Designing a nanobody against a bacterial molybdopterin synthase sulfur carrier subunit

Target sequence: MKNKVLFFGILEDIVGSKELIISESNSSDELLKNIKKQYPELENKTFQIAVNQQIINTNTTLNDGDEIALLPPFAGG

Starting nanobody, numbered sequentially rather than by an antibody scheme: EVQLVESGGGLVQTGDSLRLSCAASGSVSSDDAMAWFRQAPGKQRELVARVVYSRYIEYADFAKVRFTISRDTAKQTVYLQMSSLRPEDTAVYYCAVLKITRAYWGQGTQVTVSS

A model of the two together, with the target as the first chain:
Amino acid sequence: MKNKVLFFGILEDIVGSKELIISESNSSDELLKNIKKQYPELENKTFQIAVNQQIINTNTTLNDGDEIALLPPFAGG
Amino acid sequence: EVQLVESGGGLVQTGDSLRLSCAASGSVSSDDAMAWFRQAPGKQRELVARVVYSRYIEYADFAKVRFTISRDTAKQTVYLQMSSLRPEDTAVYYCAVLKITRAYWGQGTQVTVSS
């Protein structure tokens, strides 16, 4: 299973790339755990996650070829 | 500076549809979020939907099924298609441009849904 992960704003700067291919993750929580092992500075950042352009709020099953995006927060309010 | 003008509100019946539009003037980047919020009498302003980075969409739970947000980047315009309207959708609907450091708000457009 392979998923493209896109990084926006400060997250792109931390990772040093606009995108990575992440393998062998079956859920969004598992994917995030794997990414944070590789880039520990992400533990200190607040961001949202989108799966196939839909922002998610709960652990979500991932399928082969799903596109993931990590999105920094915006002002609101 | 960003200025926002909402349109498309009005008085409708339960079950009707409405399409709200919001045109932004000034500097809006594809990296900015454009959003719809609403405020009913006596309640706090709440998110309805937003589009970030021109493609990533978030809906409030109440909006997931009945409302659709879309963005026309060329016109710097965001739309809210509202279907199957109910009296509890009665509110002032506000357009917003959300940047990392601050938010810009429109004047709001009234949507009233009669039973």
């Amino acid at each position: 299973m392979k998923n493209k992960v896109l990084f926006f704003g400060i997250l792109e700067d931390i990772v040093g790339s606009k995108e990575l291919i992440i393998s062998e993750s079956n859920s969004s929580d598992e994917l995030l755990k794997n990414i944070k092992k590789q880039y520990p500075e992400l533990e200190n950042k607040t961001f949202q996650i989108a799966v196939n352009q839909q922002i998610i709020n709960t652990n979500t099953t991932l399928n082969d070829g799903d596109e993931i995006a990590l999105l920094p927060p915006f002002a609101g309010g | 500076e960003v200025q926002l003008v909402e349109s498309g509100g009005g008085l409708v019946q339960t079950g009707d549809s409405l399409r709200l539009s919001c045109a932004a003037s000034g500097s809006v980047s594809s990296d900015d979020a454009m959003a719809w919020f609403r405020q009913a009498p006596g309640k706090q302003r709440e998110l309805v939907a937003r589009v970030v980075y021109s493609r990533y969409i978030e809906y409030a739970d109440f909006a997931k099924v009945r409302f659709t947000i879309s963005r026309d980047t060329a016109k710097q315009t965001v739309y809210l298609q509202m279907s199957s309207l109910r009296p509890e959708d009665t509110a002032v609907y506000y357009c917003a441009v959300l940047k990392i450091t601050r938010a810009y708000w429109g004047q709001g457009t009234q949507v009233t849904v009669s039973s």

All structures and outcomes here are computed predictions about the interface, not measurements.

Does D31T+R55Y+Y56H undermine what the starting design already does well? Yes, predicted binding is weaker, and the variant cannot be placed reliably on the target. In the start, D31 in CDR1 grazes target F74, while in CDR2, R55 rests against target Q53 and Y56 covers target F8, A50, Q53, A69 and L71. A smaller, more polar histidine may suit that largely hydrophobic patch poorly, though any of the mutations could contribute.

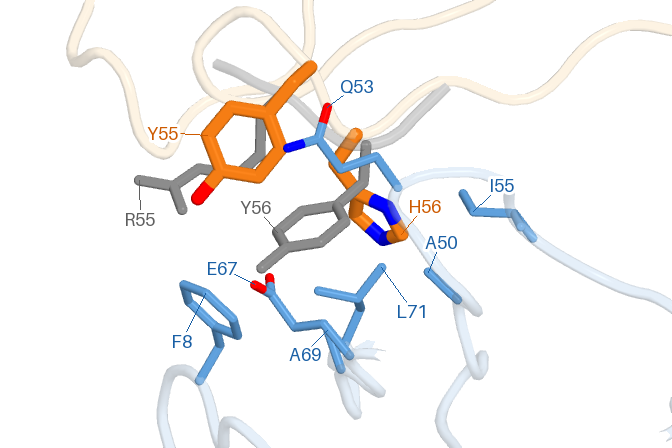
Y56H and R55Y laid onto the earlier pose near target F8, Q53, E67 and L71, with old side chains gray, new ones orange and target residues blue. These views use one predicted model apiece and draw its polar contacts as dashes; some don't hold up in repeat predictions, and the text doesn't count them.

Does Y56L compromise recognition of the target? Yes, predicted recognition suffers, and no dependable binding arrangement emerges. Leucine keeps the hydrophobic character but gives up the broad ring that lay against target F8, A50 and L71. In this setting, hydrophobicity alone does not seem to be enough.

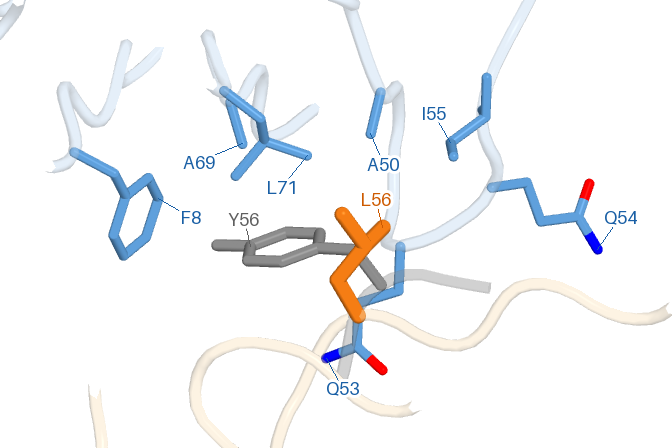
Y56L near target F8, A50, A69 and L71.

Before ordering I57T+E58Q+A103S, should you expect it to hurt binding? No, it is predicted to be essentially neutral, and the starting design remains the current lead. Binder position 57 forms backbone hydrogen bonds with target Q53 and I55, which threonine preserves. Q58 keeps the glutamate's hydrogen bond to target Q48 and its contact with I55, so the charge appears dispensable here. In CDR3, position 103 only brushes target A75 as either alanine or serine.

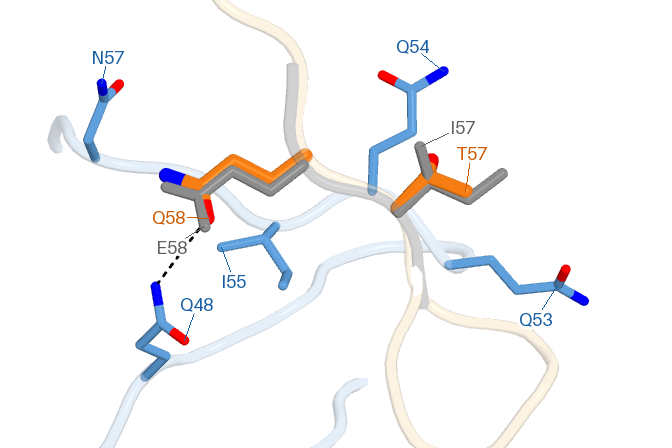
I57T and E58Q beside target Q48, Q53, I55 and N57.

Is complex formation favoured or disfavoured by A33G+Y53F+Y56L? It is favoured in the prediction, and this variant becomes the current lead. G33 nearly loses the alanine's contact with target F74. In CDR2, F53 keeps the tyrosine's neighbours, target F8, L71, P72 and F74, without bringing a hydroxyl among these nonpolar groups. L56 gives up target A50 and reaches I55.

Elsewhere, binder R55 gains a salt bridge with target E67, E58 a hydrogen bond to target N57, and I100 a contact with target P72. Since Y56L alone was unfavourable, its companions probably let the nanobody settle differently, but their contributions cannot be separated.

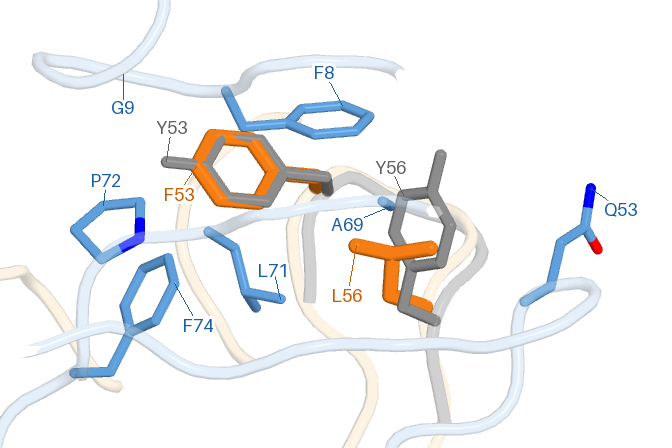
Y56L and Y53F against target F8, A69, L71, P72 and F74.

Will the target be bound less tightly after G33T+I57R+A103N? Yes, far less tightly by prediction, with no trustworthy placement of the nanobody. Binder G33 sits at the edge of target F74 and A103 lies against target A75, so larger polar residues could crowd either spot. Arginine also brings a long, charged side chain to the segment whose backbone pairs with target Q53 and I55.

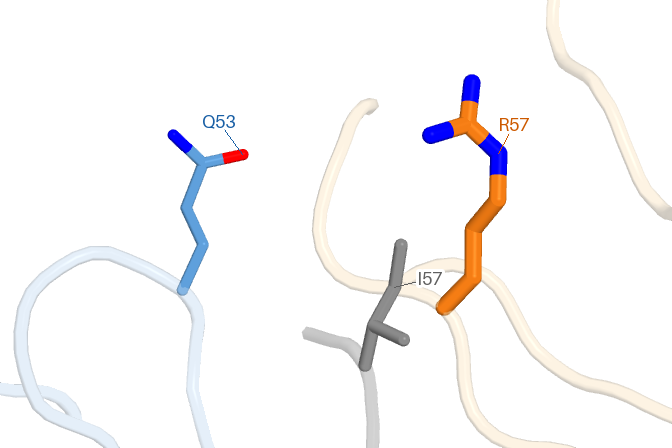
I57R beside target Q53.

Would L56A+L98V+A103W help or hurt the interaction? It is predicted to hurt badly, leaving the geometry of the complex uncertain. Alanine removes most of the side chain covering target F8, A69 and L71, and valine shortens the CDR3 residue touching target F74. Tryptophan adds great bulk beside target A75. Both lost packing and crowding are plausible.

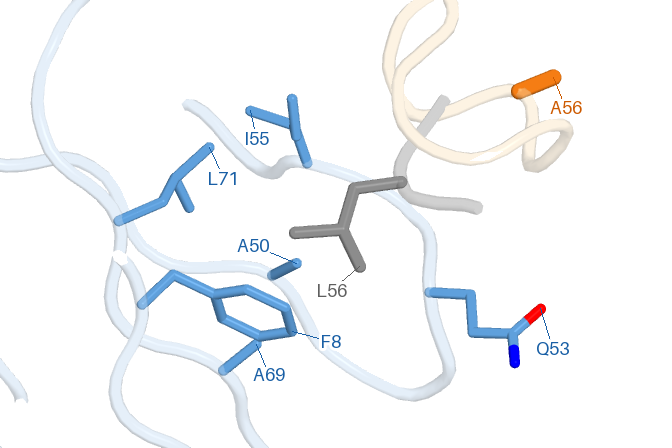
L56A laid onto the earlier pose near target F8, I55, A69 and L71.

Does K99L undermine the strengths of the current lead? Yes, predicted binding falls sharply, and the variant has no reliable docked position. K99 in CDR3 forms a backbone hydrogen bond with target A75, which leucine could in principle make too. The contacts therefore do not explain this result.

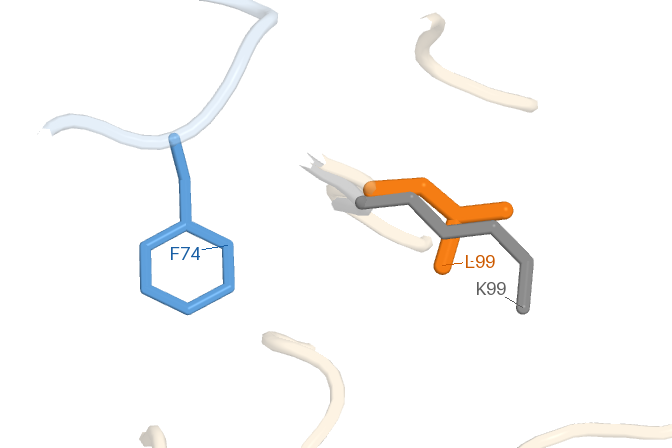
K99L laid onto the earlier pose beside target F74.

Does F53L+R55L+I57L compromise recognition? Yes, severely in the model, which cannot settle on a complex. The binder loses the ring nestled among target F8, L71, P72 and F74, along with the charge that pairs with target E67. Leucine at 57 could still offer its backbone to target Q53 and I55, making the other two mutations the likelier causes.

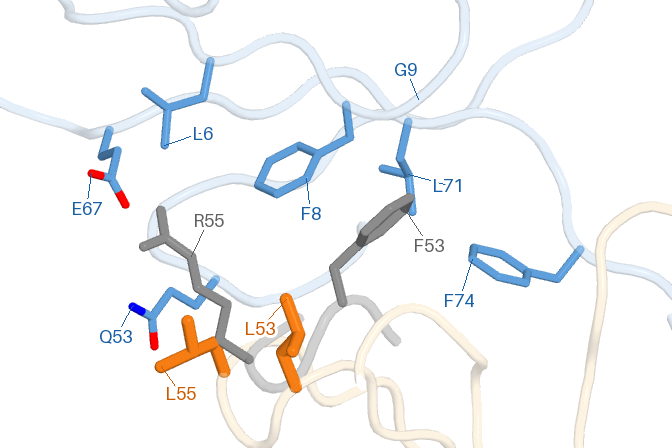
F53L and R55L laid onto the earlier pose near target F8, E67, L71 and F74.

If you ordered F53M+R55T+L56K, should you expect binding to suffer? Yes, a large loss is predicted, and the binding mode is unresolved. Flexible methionine replaces the ring beside target F74, and threonine cannot form the salt bridge with target E67. Lysine puts a charge where leucine touched target F8, A69 and L71, which would probably be costly to bury.

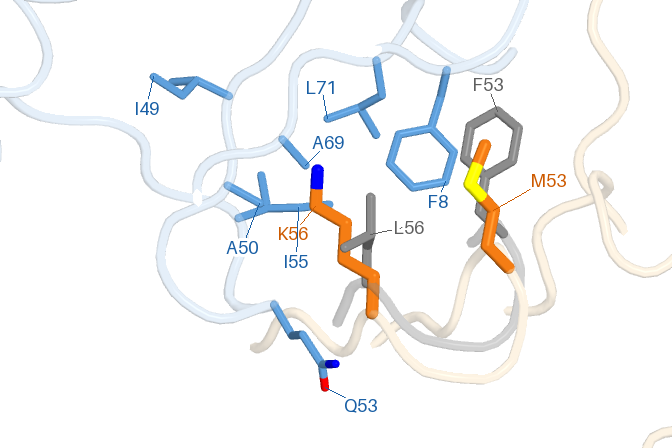
L56K and F53M laid onto the earlier pose near target F8, A50, I55 and L71.

Is the complex favoured or disfavoured by E58Q+I100K+A103S? The prediction strongly disfavours it and offers no secure arrangement. E58Q and A103S were tolerated in an earlier variant, so suspicion falls on I100K, which swaps a hydrophobic CDR3 contact with target P72 and F74 for a charged residue. That is only an inference, particularly as binder E58 now bonds to target N57 and A103 sits closer to target A75.

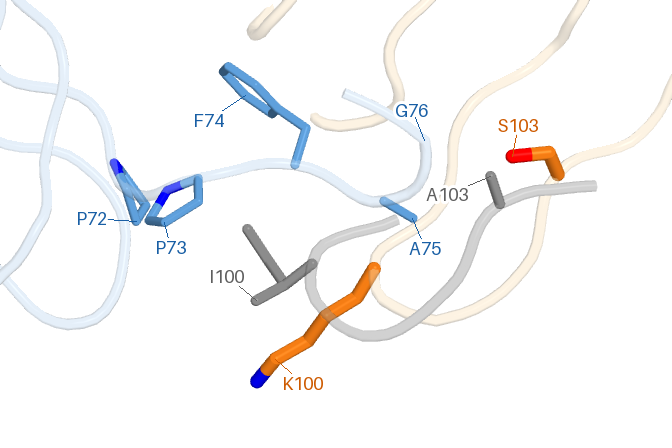
I100K and A103S near target P72, F74 and A75.

Will the nanobody hold the target less tightly after F53Y+I57T+I100P? Yes, modelled binding is much weaker, and the way the proteins meet is unclear. Proline may distort CDR3 where I100 contacts target P72 and F74, whereas threonine at 57 previously preserved the backbone pairing. Restoring tyrosine also recreates the combination of binder Y53 and L56 that fared poorly before, so proline need not be the only cause.

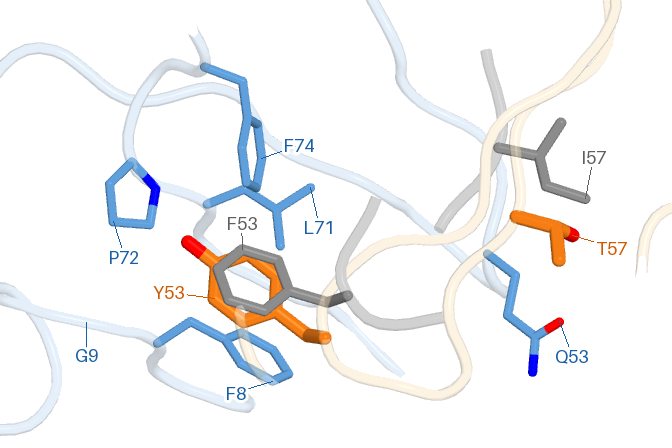
F53Y and I57T near target F8, Q53, L71 and F74.

Would L56S+I57V+I100T help or hurt? It hurts greatly in the prediction, with no well-defined complex. Valine is a modest change at the backbone-pairing position, but the other mutations put smaller, polar residues against nonpolar surfaces: serine by target F8 and L71, and threonine by target P72 and F74. Both patches probably lose useful cover.

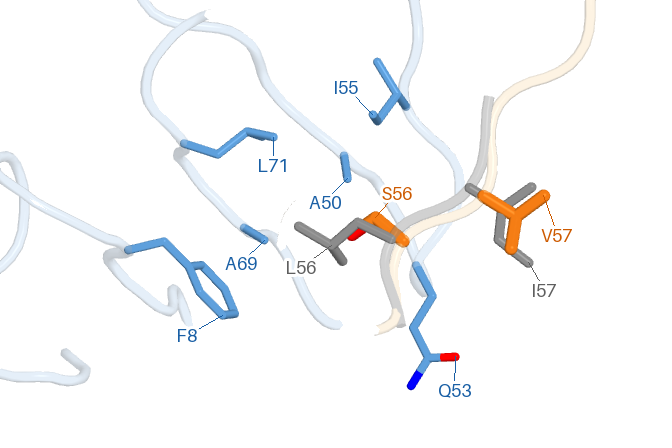
L56S and I57V laid onto the earlier pose near target F8, Q53, I55 and L71.

Does L56F+I57Y+K99L undermine what the current lead does well? No, it builds on it with a large predicted gain and becomes the current lead. F56 keeps the leucine's contacts with target F8, Q53, I55, A69 and L71 and recovers A50, suggesting that a flat, nonpolar ring fills this patch better. Y57 and L99 retain the backbone hydrogen bonds of their predecessors.

In addition, binder framework residue F37 meets target G76, and E58 regains its hydrogen bond to target Q48. K99L was damaging alone, so the gain probably comes from the CDR2 mutations, individually or together.

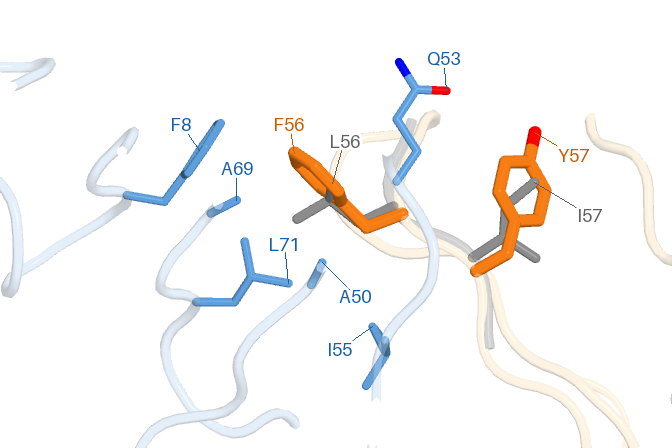
L56F and I57Y against target F8, A50, Q53, I55 and L71.

Does F56W+L98H+L99F compromise recognition? Yes, predicted recognition deteriorates greatly, and the nanobody's position becomes uncertain. Tryptophan may be too large for the space phenylalanine occupies between target F8, A50 and I55. Histidine makes the contact with target F74 more polar, and F99 adds bulk where the backbone bonds to target A75. None of these effects is isolated.

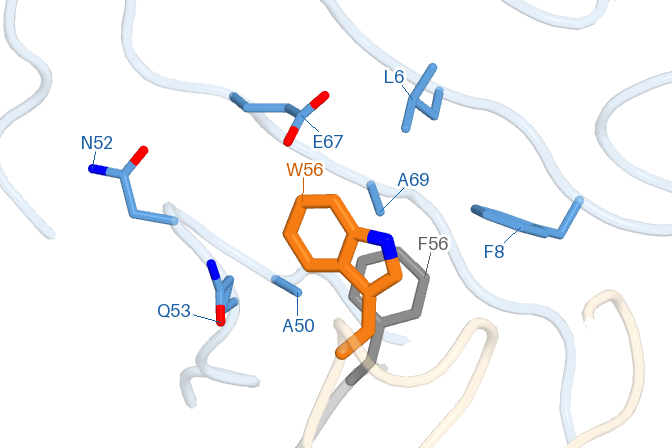
F56W near target L6, F8, A50, Q53 and A69.

Before ordering L99K, should you expect it to hurt binding? No, it is predicted to help, and the variant becomes the current lead with F56 and Y57 retained. The backbone hydrogen bond to target A75 persists. Binder R50 in CDR2 replaces E58 as the hydrogen-bond partner of target Q48, A103 rests against target A75, and F37 leaves target G76.

Lysine has now outperformed leucine at 99 in two settings. Its side chain has no evident target partner, so it may act through solvent exposure or the shape of CDR3.

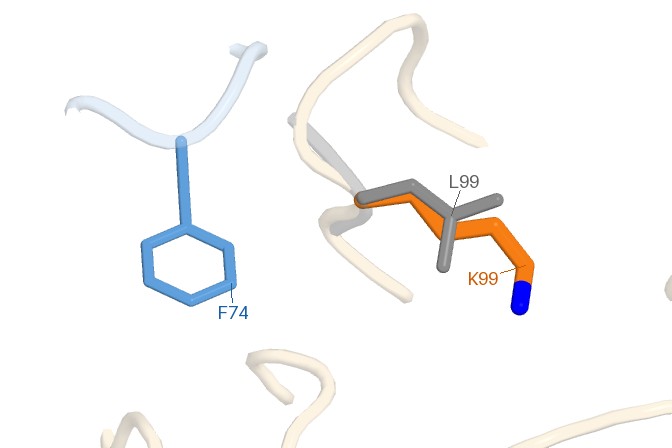
L99K beside target F74.

Is complex formation favoured or disfavoured by R50H+V52W+A103W? It is heavily disfavoured in the model, which yields no convincing placement. Histidine may be too short to keep the arginine's hydrogen bond to target Q48. Tryptophans replace small residues touching target F74 and A75, from CDR2 and CDR3 respectively, and may prevent the surfaces from closing together.

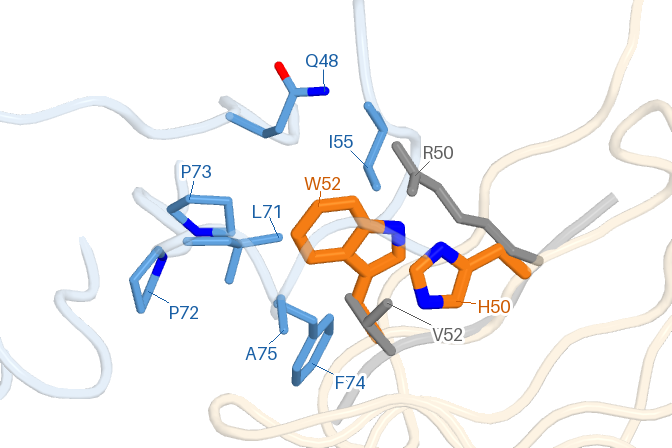
V52W and R50H near target Q48, I55, L71 and F74.

Will the target be bound less tightly after V52I+F53W+Y57K? Yes, predicted binding is far weaker, although the complex can still be modelled. I52 adds target I55 and L71 to its contact with F74, W53 keeps the phenylalanine's neighbours, and K57 preserves the backbone pairing.

The losses lie elsewhere. Binder R55 leaves target E67 for Q53, E58 loses its hydrogen bond to target N57, and I100 loses target P72. The extra bulk may shift the nanobody, so added local contact need not mean a better interface.

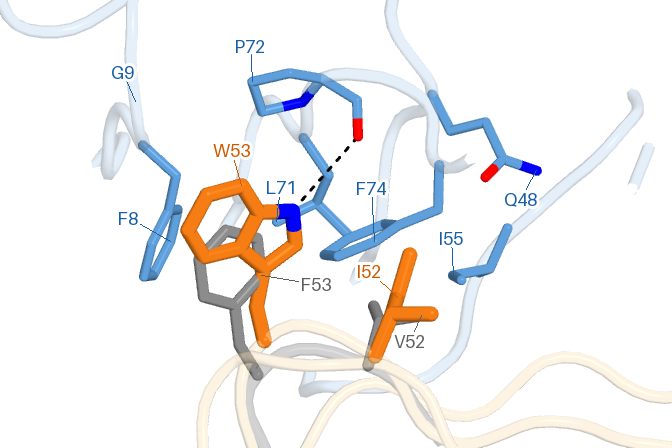
F53W and V52I against target F8, I55, L71, P72 and F74.

Would Y57K+E58F+I100D help or hurt the interaction? It is predicted to hurt considerably. K57 again keeps the backbone pairing, while F58 touches target I55 and N57 but cannot make the glutamate's hydrogen bond. D100 only skims target F74 and A75, where isoleucine lay against P72 and F74. Binder R55 trades its salt bridge for contact with target Q53, and L98 and A103 lose target F74 and A75. The aspartate's charge may be pulling CDR3 away from this nonpolar stretch.

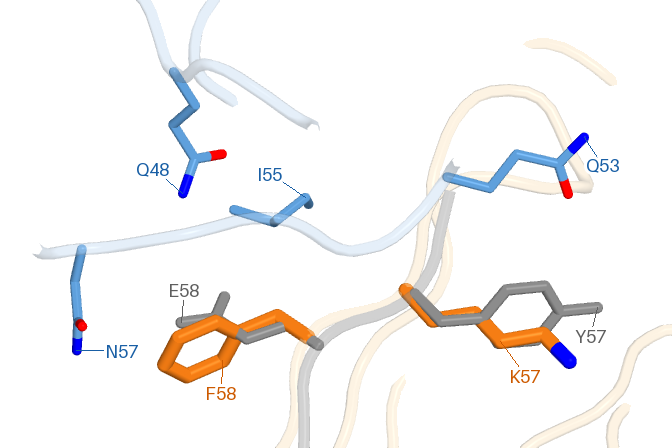
Y57K and E58F beside target Q48, Q53, I55 and N57.

The best design overall is the variant obtained with L99K, which differs from the start by A33G+Y53F+Y56F+I57Y. Its predicted binding is far better than the start's, and its interface is modelled with confidence.

Final sequence: EVQLVESGGGLVQTGDSLRLSCAASGSVSSDDGMAWFRQAPGKQRELVARVVFSRFYEYADFAKVRFTISRDTAKQTVYLQMSSLRPEDTAVYYCAVLKITRAYWGQGTQVTVSS

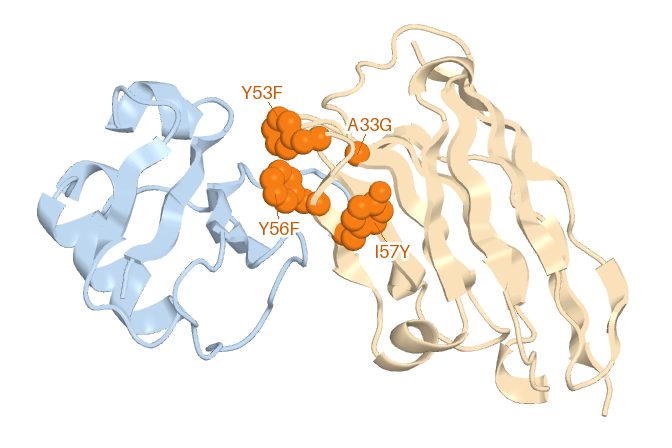
The final complex, with the target pale blue, the binder pale orange and the side chains that differ from the start as orange spheres.

The predictions favour a binder that covers the target's hydrophobic surface with well-fitted, nonpolar side chains. Phenylalanine at binder position 53 suits target F8, L71, P72 and F74, and another at 56 suits the patch around target F8, A50, I55, A69 and L71. Binder V52, L98 and I100 complete the packing around target F74, with small residues favoured at 33 and 103.

Around this core, the predictions favour backbone pairing from binder 57 to target Q53 and I55, with tyrosine in the best design, and from 99 to target A75, with lysine preferred over leucine. Polar contacts link binder R55 to target E67, R50 to target Q48, and E58 to target N57.

The changes to avoid, judging mostly from combined mutations, are small polar or charged residues at 56 and 100, tryptophan at 52, 53, 56 or 103, a positive charge at 57, and loss of the arginine at 55. Because the same mutation can appear in both a weaker and a stronger predicted design, each is best judged together with its neighbours.